Mutations in a minibinder against a bacterial acyl dehydratase

Target, bacterial acyl dehydratase: MFKEYFEDCAVGECVRTPGRTITETDIVNFAAFSGDWNSMHVDEEYSRTTPFGRRVAHGFLGLVTGVCLLGRLGWFTLWPRSLIGITAMDKVRFTAPVFIGDTLYLEAEIVELRAMSPERGLITTRMCIENQHKAPTITLRLQIVAGRRPDAASIPTESVSPPAT

Starting binder: MTEEEKEEKERLEKELKKLKRILKYSKKSLEAHKAEREKYRAKKRAGESTAFDDLEEAMLSEQITNLEMEIRSVKRDIEEAKRKLRELS

Backbone model:
Amino acid sequence: MFKEYFEDCAVGECVRTPGRTITETDIVNFAAFSGDWNSMHVDEEYSRTTPFGRRVAHGFLGLVTGVCLLGRLGWFTLWPRSLIGITAMDKVRFTAPVFIGDTLYLEAEIVELRAMSPERGLITTRMCIENQHKAPTITLRLQIVAGRRPDAASIPTESVSPPAT
Amino acid sequence: MTEEEKEEKERLEKELKKLKRILKYSKKSLEAHKAEREKYRAKKRAGESTAFDDLEEAMLSEQITNLEMEIRSVKRDIEEAKRKLRELS
Repeated sequence: MFKEYFEDCAVGECVRTPGRTITETDIVNFAAFSGDWNSMHVDEEYSRTTPFGRRVAHGFLGLVTGVCLLGRLGWFTLWPRSLIGITAMDKVRFTAPVFIGDTLYLEAEIVELRAMSPERGLITTRMCIENQHKAPTITLRLQIVAGRRPDAASIPTESVSPPAT
Repeated sequence: MTEEEKEEKERLEKELKKLKRILKYSKKSLEAHKAEREKYRAKKRAGESTAFDDLEEAMLSEQITNLEMEIRSVKRDIEEAKRKLRELS
């Protein structure tokens, strides 16, 4: 059964996703979308002079595409249906370059559950975006907020009014 | 056994434990996805599905395929890790 509420989540729940190959088209589209046309991403002749020796994907391209790999399984594979939104991202580290032709995979694990209020809980998910060599390219912690199970005492007892008959 | 081989053995043992946890949860999630899809399929058999219900069923079917694919991949990686560990022992 899909998880409905924050309380249905457990620390240690984890998944791995299918891969996504990063293409030249991805880089050009991200440059156009983001406005980041730095020569290191789009100029192969310039890139031969950098420490990488070839064009490298934008760090944020790897981050966005890697995190969104969870959507290939459906967001509710790991997170509850009461999902409200992303509240924070921390400990973001770019640990290896992503090149054209690299395939990215996501490993995701719930590592912390913290009740914020009677209505809201925080779910911290550790994410590791690896390449086809099982080398981390990006690691991070993503925090989402989700609804908590309604308190039975806070649900009003429905008063029954006689029908107007 | 060299120092490098000892480090590789420890790495493989940690990876094997992680892969087994992923496999267990992925199988559980697959059953949850199938149960959810069945709700939409039952609604369609009853003649009560909307176009949005049909789209949801199609999305769940793709997610199920992706989970099944990943489960097979994780099983292969588990067998690979077990084989490598045998070679180091």

All structures and binding effects described here come from computation, not from experiment.

Step 1. Y25P/E70D greatly reduced predicted binding, leaving the starting design as the incumbent. In binder helix 1, Y25 had lain against target E13 and V15 and hydrogen-bonded to K3 and the T77 backbone. In helix 2, E70 had formed a salt bridge with target R16. The mutant could not be placed reliably on the target. Proline probably disrupted the helix, though the shorter aspartate may also have contributed.

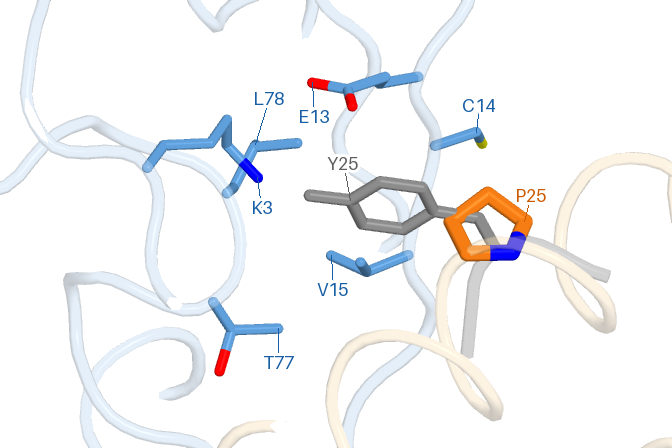
Y25P near target K3, E13, V15 and T77, with the old side chain in gray, the new one in orange and target residues in blue. Each close-up shows one of several predicted models, with close polar atoms joined by dashes; the text counts only contacts that most of the models share.

Step 2. Predicted binding fell with R21Y/S26T, and the pair was dropped. In helix 1, R21 had rested on target C14, hydrogen-bonded to the G12 backbone and paired with E109. Tyrosine only grazed C14, while binder position 26 stayed marginal. Losing the positive charge opposite a target glutamate was a likely cost.

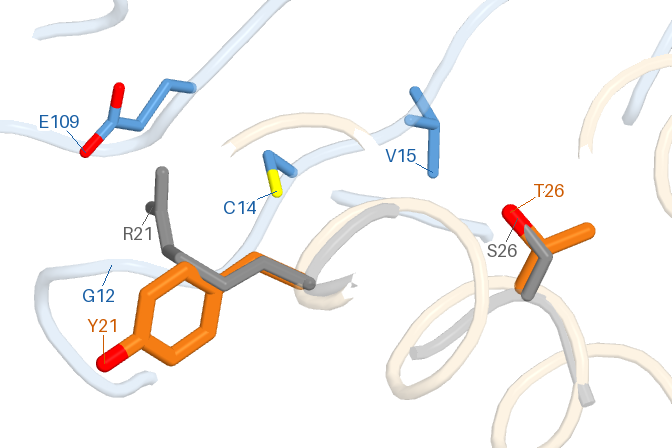
R21Y and S26T beside target G12, C14, V15 and E109.

Step 3. Q63H/M69E left predicted binding essentially unchanged, so the incumbent stayed. Histidine covered target L73 and G74 as glutamine had, and neither residue at binder position 69 made lasting contact. This part of helix 2 appeared to accept either polar side chain at 63.

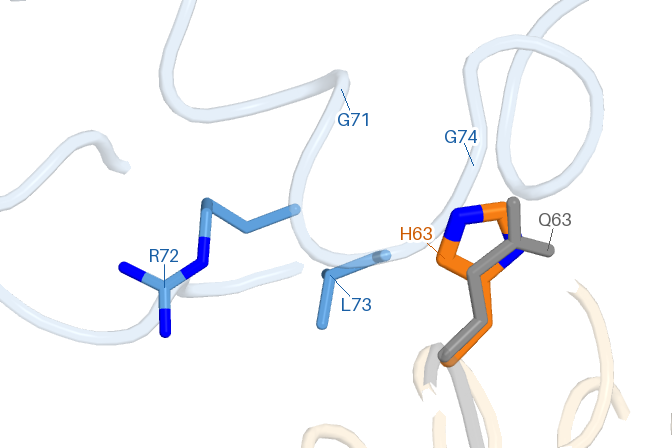
Q63H with target G71, R72, L73 and G74.

Step 4. A32S/K39E reduced predicted binding and was not kept. Binder A32 had nestled against target M1 and F2, which serine merely brushed, and E39 lost the faint contact K39 had with M1. A hydroxyl may suit this nonpolar patch less well than a methyl group. Farther along helix 1, Y25 also lost its hydrogen bonds and its contact with target V15.

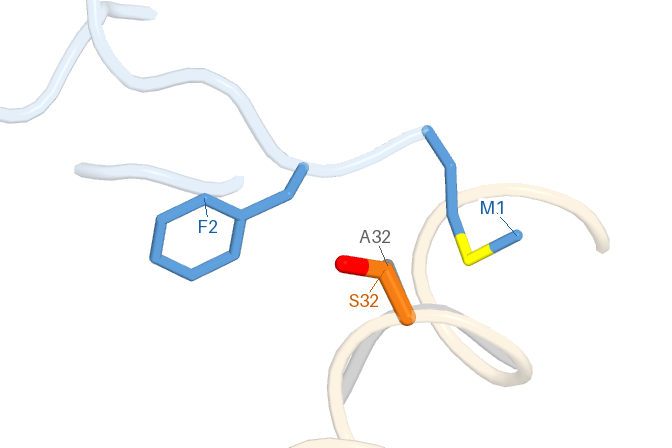
A32S next to target M1 and F2.

Step 5. With E15K/D77M, predicted binding declined and the incumbent stood. Binder D77, in helix 2, had formed salt bridges with target R16 and K134, whereas methionine simply lay against R16. Binder K15 lost the glancing contact E15 had with K134. Both mutations removed negative charge near a basic patch, which plausibly explained the decline.

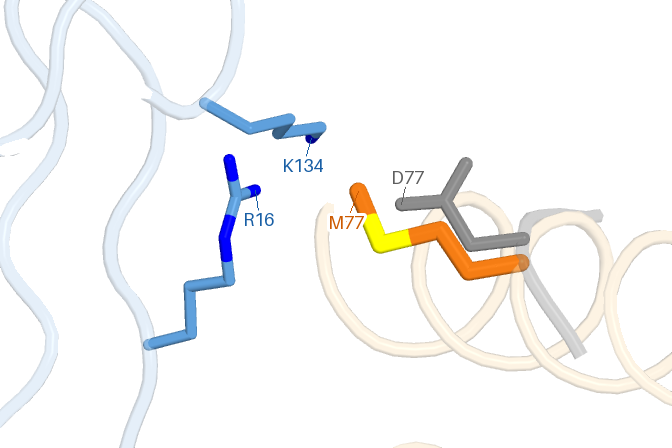
D77M facing target R16 and K134.

Step 6. S29L/A32F was set aside after it lowered predicted binding. Leucine reached target F2 and T77, where serine had hardly touched T77, and phenylalanine kept the alanine's contacts with M1 and F2. However, binder H33 lost its contact with F2 and its hydrogen bond to T77. The added bulk on helix 1 may have crowded out this neighbor.

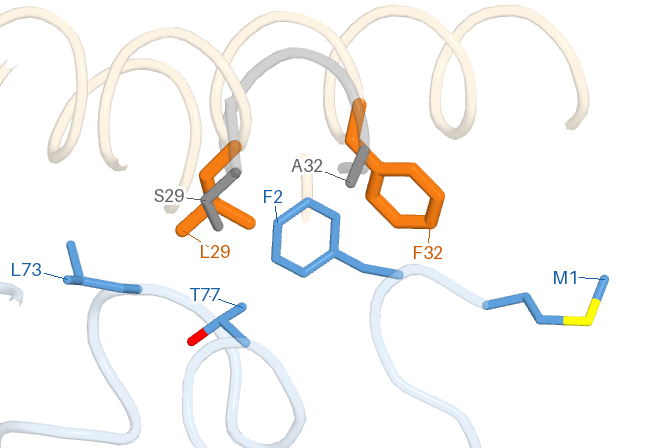
A32F and S29L among target M1, F2, L73 and T77.

Step 7. L19Y/V74W caused a large reduction in predicted binding and was discarded. Both original side chains had only skimmed target R16. Tryptophan now pressed against it and tyrosine grazed K134, while binder I22 lost contact with R16. There may have been too little room for aromatic rings between the binder helices and this arginine.

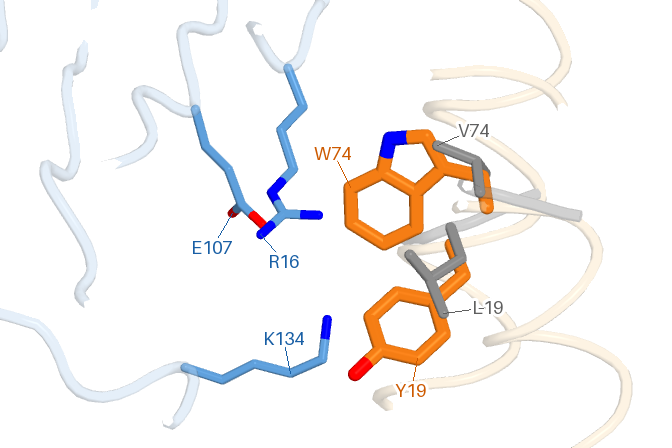
V74W and L19Y around target R16, E107 and K134.

Step 8. S29G/H33N/E70S improved predicted binding and became the incumbent. Glycine, like serine, scarcely met target T77. Binder N33 retained the histidine's contact with F2 and hydrogen bond to T77, but not its bond to the L73 backbone. Binder S70 exchanged the salt bridge with target R16 for a hydrogen bond to that residue's backbone. Smaller side chains may have let the helices settle more comfortably, although no mutation was isolated. Binder Y25 again lost its hydrogen bond to target K3 and contact with V15, so those losses alone probably did not explain earlier declines.

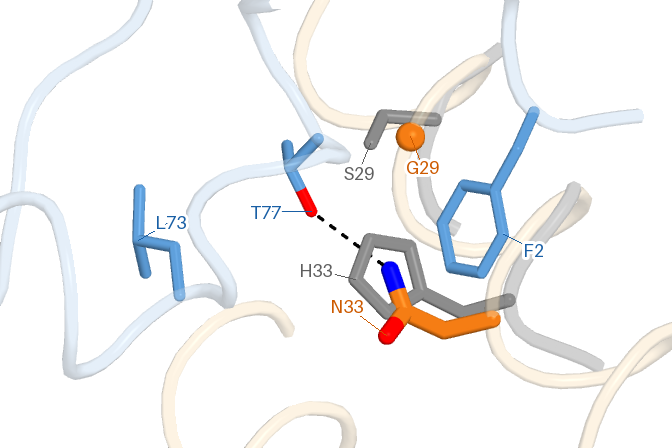
H33N and S29G near target F2, L73 and T77.

Step 9. Relative to the new incumbent, Q63F/D77Q reduced predicted binding, and it went no further. Phenylalanine added target R72 to the contacts with L73 and G74. Binder Q77 offered only a hydrogen bond to K134 in place of the salt bridges, and binder S73 lost its hydrogen bond to R16. As in step 5, neutralizing position 77 was a plausible cause.

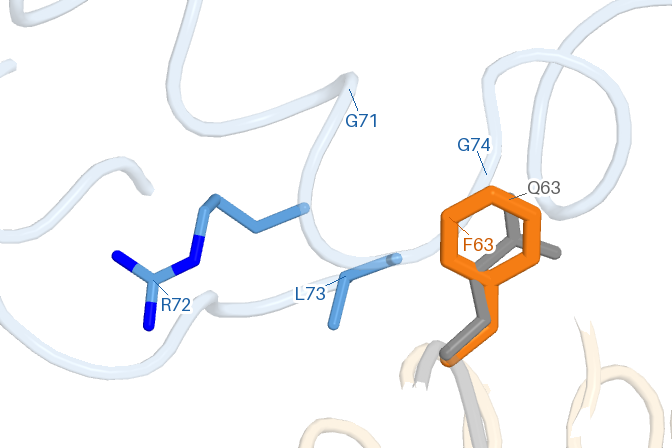
Q63F against target R72, L73 and G74.

Step 10. Predicted binding dropped sharply with Y25F/K39E/S73K, which was rejected. Binder F25 shifted from the tyrosine's site on target G12, E13 and C14 to E13, V15, T77 and L78, and E39 again made no stable contact. Binder K73 gave up the serine's hydrogen bond to R16, touched Y105 and sat near K134, while binder K18 approached R16. Repulsion between these positive charges could have accounted for part of the drop.

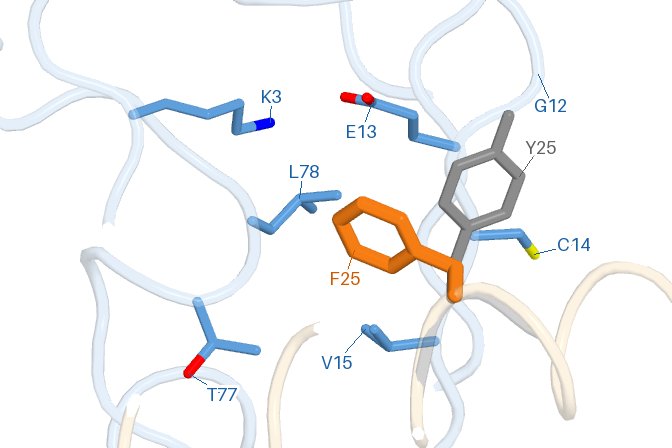
Y25F with target G12 to V15, T77 and L78.

Step 11. S49A/L55A improved predicted binding, and this variant took over as incumbent. Position 49 lay in the binder's loop and 55 in helix 2, and neither held any steady contact with the target before or after. The contacts therefore did not explain the gain; an effect on the binder's own fold was one possibility.

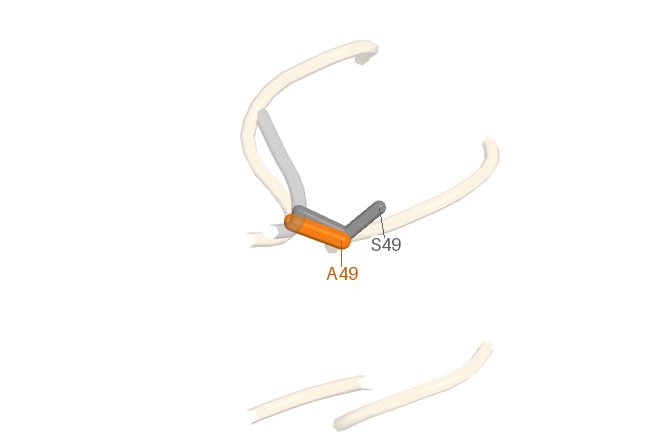
S49A, with no target residue close enough to draw.

Step 12. K18R/N33L/V74L reduced predicted binding and was not adopted. Binder R18 preserved the lysine's salt bridge with target E107 but came close to the like-charged R16, against which binder L74 now also rested. L33 touched target F2 and T77 but could not make the asparagine's hydrogen bond, and binder L60 lost F2. Repulsion, crowding or the missing bond could each have mattered.

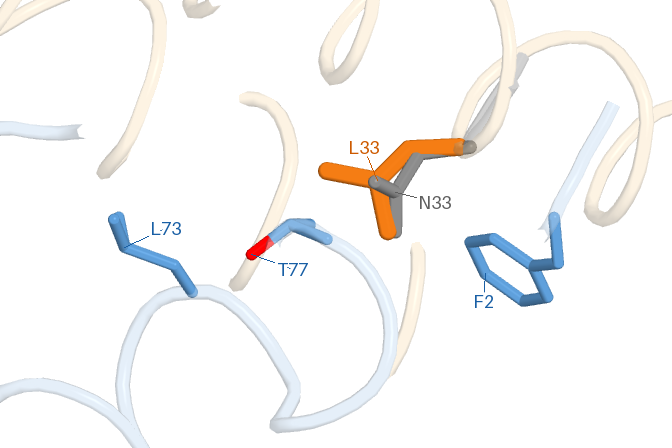
N33L beside target F2, L73 and T77.

Step 13. A large fall in predicted binding followed K18W/Y25K, so the incumbent remained. Tryptophan spread over target C14, E107 and E109, replacing the salt bridge to E107 with a hydrogen bond. Binder K25 touched E13 and C14 as tyrosine had, but without a ring. Binder N33 and L60 both lost target F2, suggesting that the mutations had unsettled the far end of the interface.

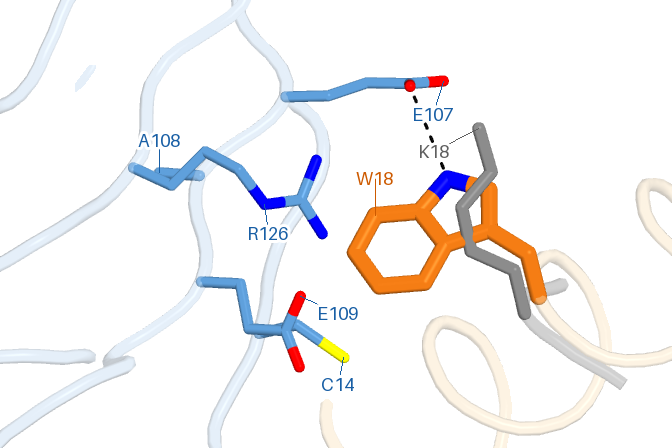
K18W over target C14, E107 and E109.

Step 14. Although chemically conservative, L67M/D77E lowered predicted binding and was left behind. Methionine kept the leucine's contact with target L73 and added T77. Glutamate maintained the salt bridges to R16 and K134, yet binder S73 lost its hydrogen bond to R16. Side-chain length may thus have mattered at binder position 77, though methionine could equally have been responsible.

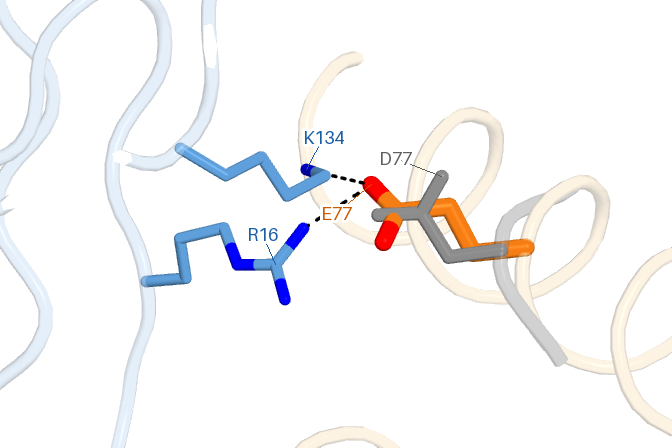
D77E opposite target R16 and K134.

Step 15. L19I/R21K/N66Q also reduced predicted binding and did not replace the incumbent. Isoleucine lost a marginal contact with target R16, and lysine reproduced the arginine's interactions with C14 and E109. The clearest change was on helix 2, where Q66 still touched target P18 and R72 but lacked the asparagine's hydrogen bonds to the R72 side chain and backbone. The extra methylene probably misplaced the amide.

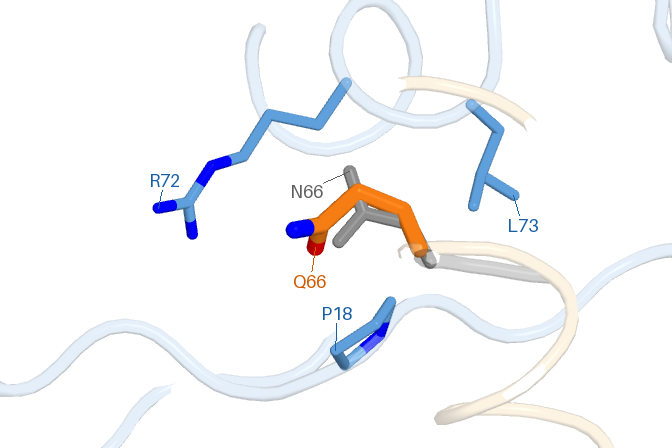
N66Q next to target P18, R72 and L73.

Step 16. I22S/G29T weakened predicted binding substantially and was abandoned. Binder I22 had covered C14 and V15 on a target strand, while serine reached only C14. Threonine pressed on target T77, and binder N33 lost its hydrogen bond there. Less nonpolar cover at 22 and more bulk at 29 were both plausible costs, the latter echoing step 6.

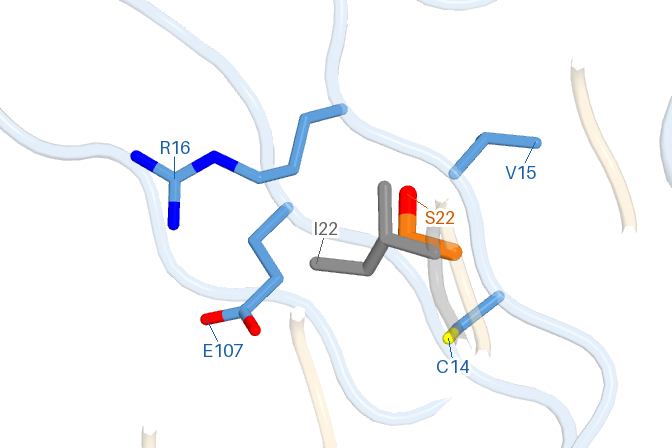
I22S alongside target C14, V15 and R16.

Step 17. A32V/E36D/L67R greatly reduced predicted binding and was not carried forward. Valine retained target M1 but lost the alanine's contact with F2, and the shorter D36 gave up the glutamate's salt bridge to target R81. Binder R67 kept contact with L73 and hydrogen-bonded to T77, while binder N33 lost both T77 and F2. Arginine may have displaced the asparagine and brought charge into a site better suited to leucine.

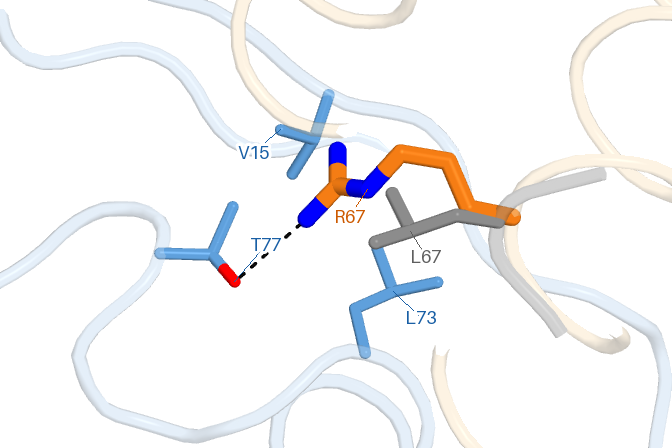
L67R among target V15, L73 and T77.

The best design overall came from step 11 and carried S29G/H33N/S49A/L55A/E70S. Its predicted binding was greatly improved over the start, and its interface was modelled with confidence.

Final binder: MTEEEKEEKERLEKELKKLKRILKYSKKGLEANKAEREKYRAKKRAGEATAFDDAEEAMLSEQITNLEMSIRSVKRDIEEAKRKLRELS

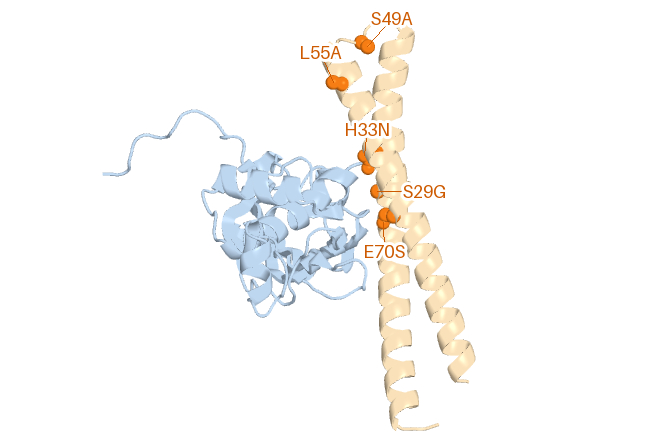
The final complex, with the target in pale blue, the binder in pale orange and side chains that differ from the start as orange spheres.

The predictions favored matched charges and compact side chains, though every step combined mutations, so single-position preferences remain inferences. On binder helix 1, they favored positive residues at 18 and 21 for target E107 and E109, with nonpolar I22 and aromatic Y25 over the E13 to V15 strand. Around target F2, they favored small residues at binder 29 and 32, N33 bonding to T77, E36 reaching R81, and L60 as a nonpolar partner.

On helix 2, the preferred residues were glutamine or histidine at 63 and leucine at 67 against target L73, with N66 bonding to R72. Facing target R16 and K134, the models favored serines at binder 70 and 73 and aspartate at 77. They disfavored proline within helix 1, added positive charge or bulky rings near R16 and K134, and larger side chains around binder N33, even when those made new contacts.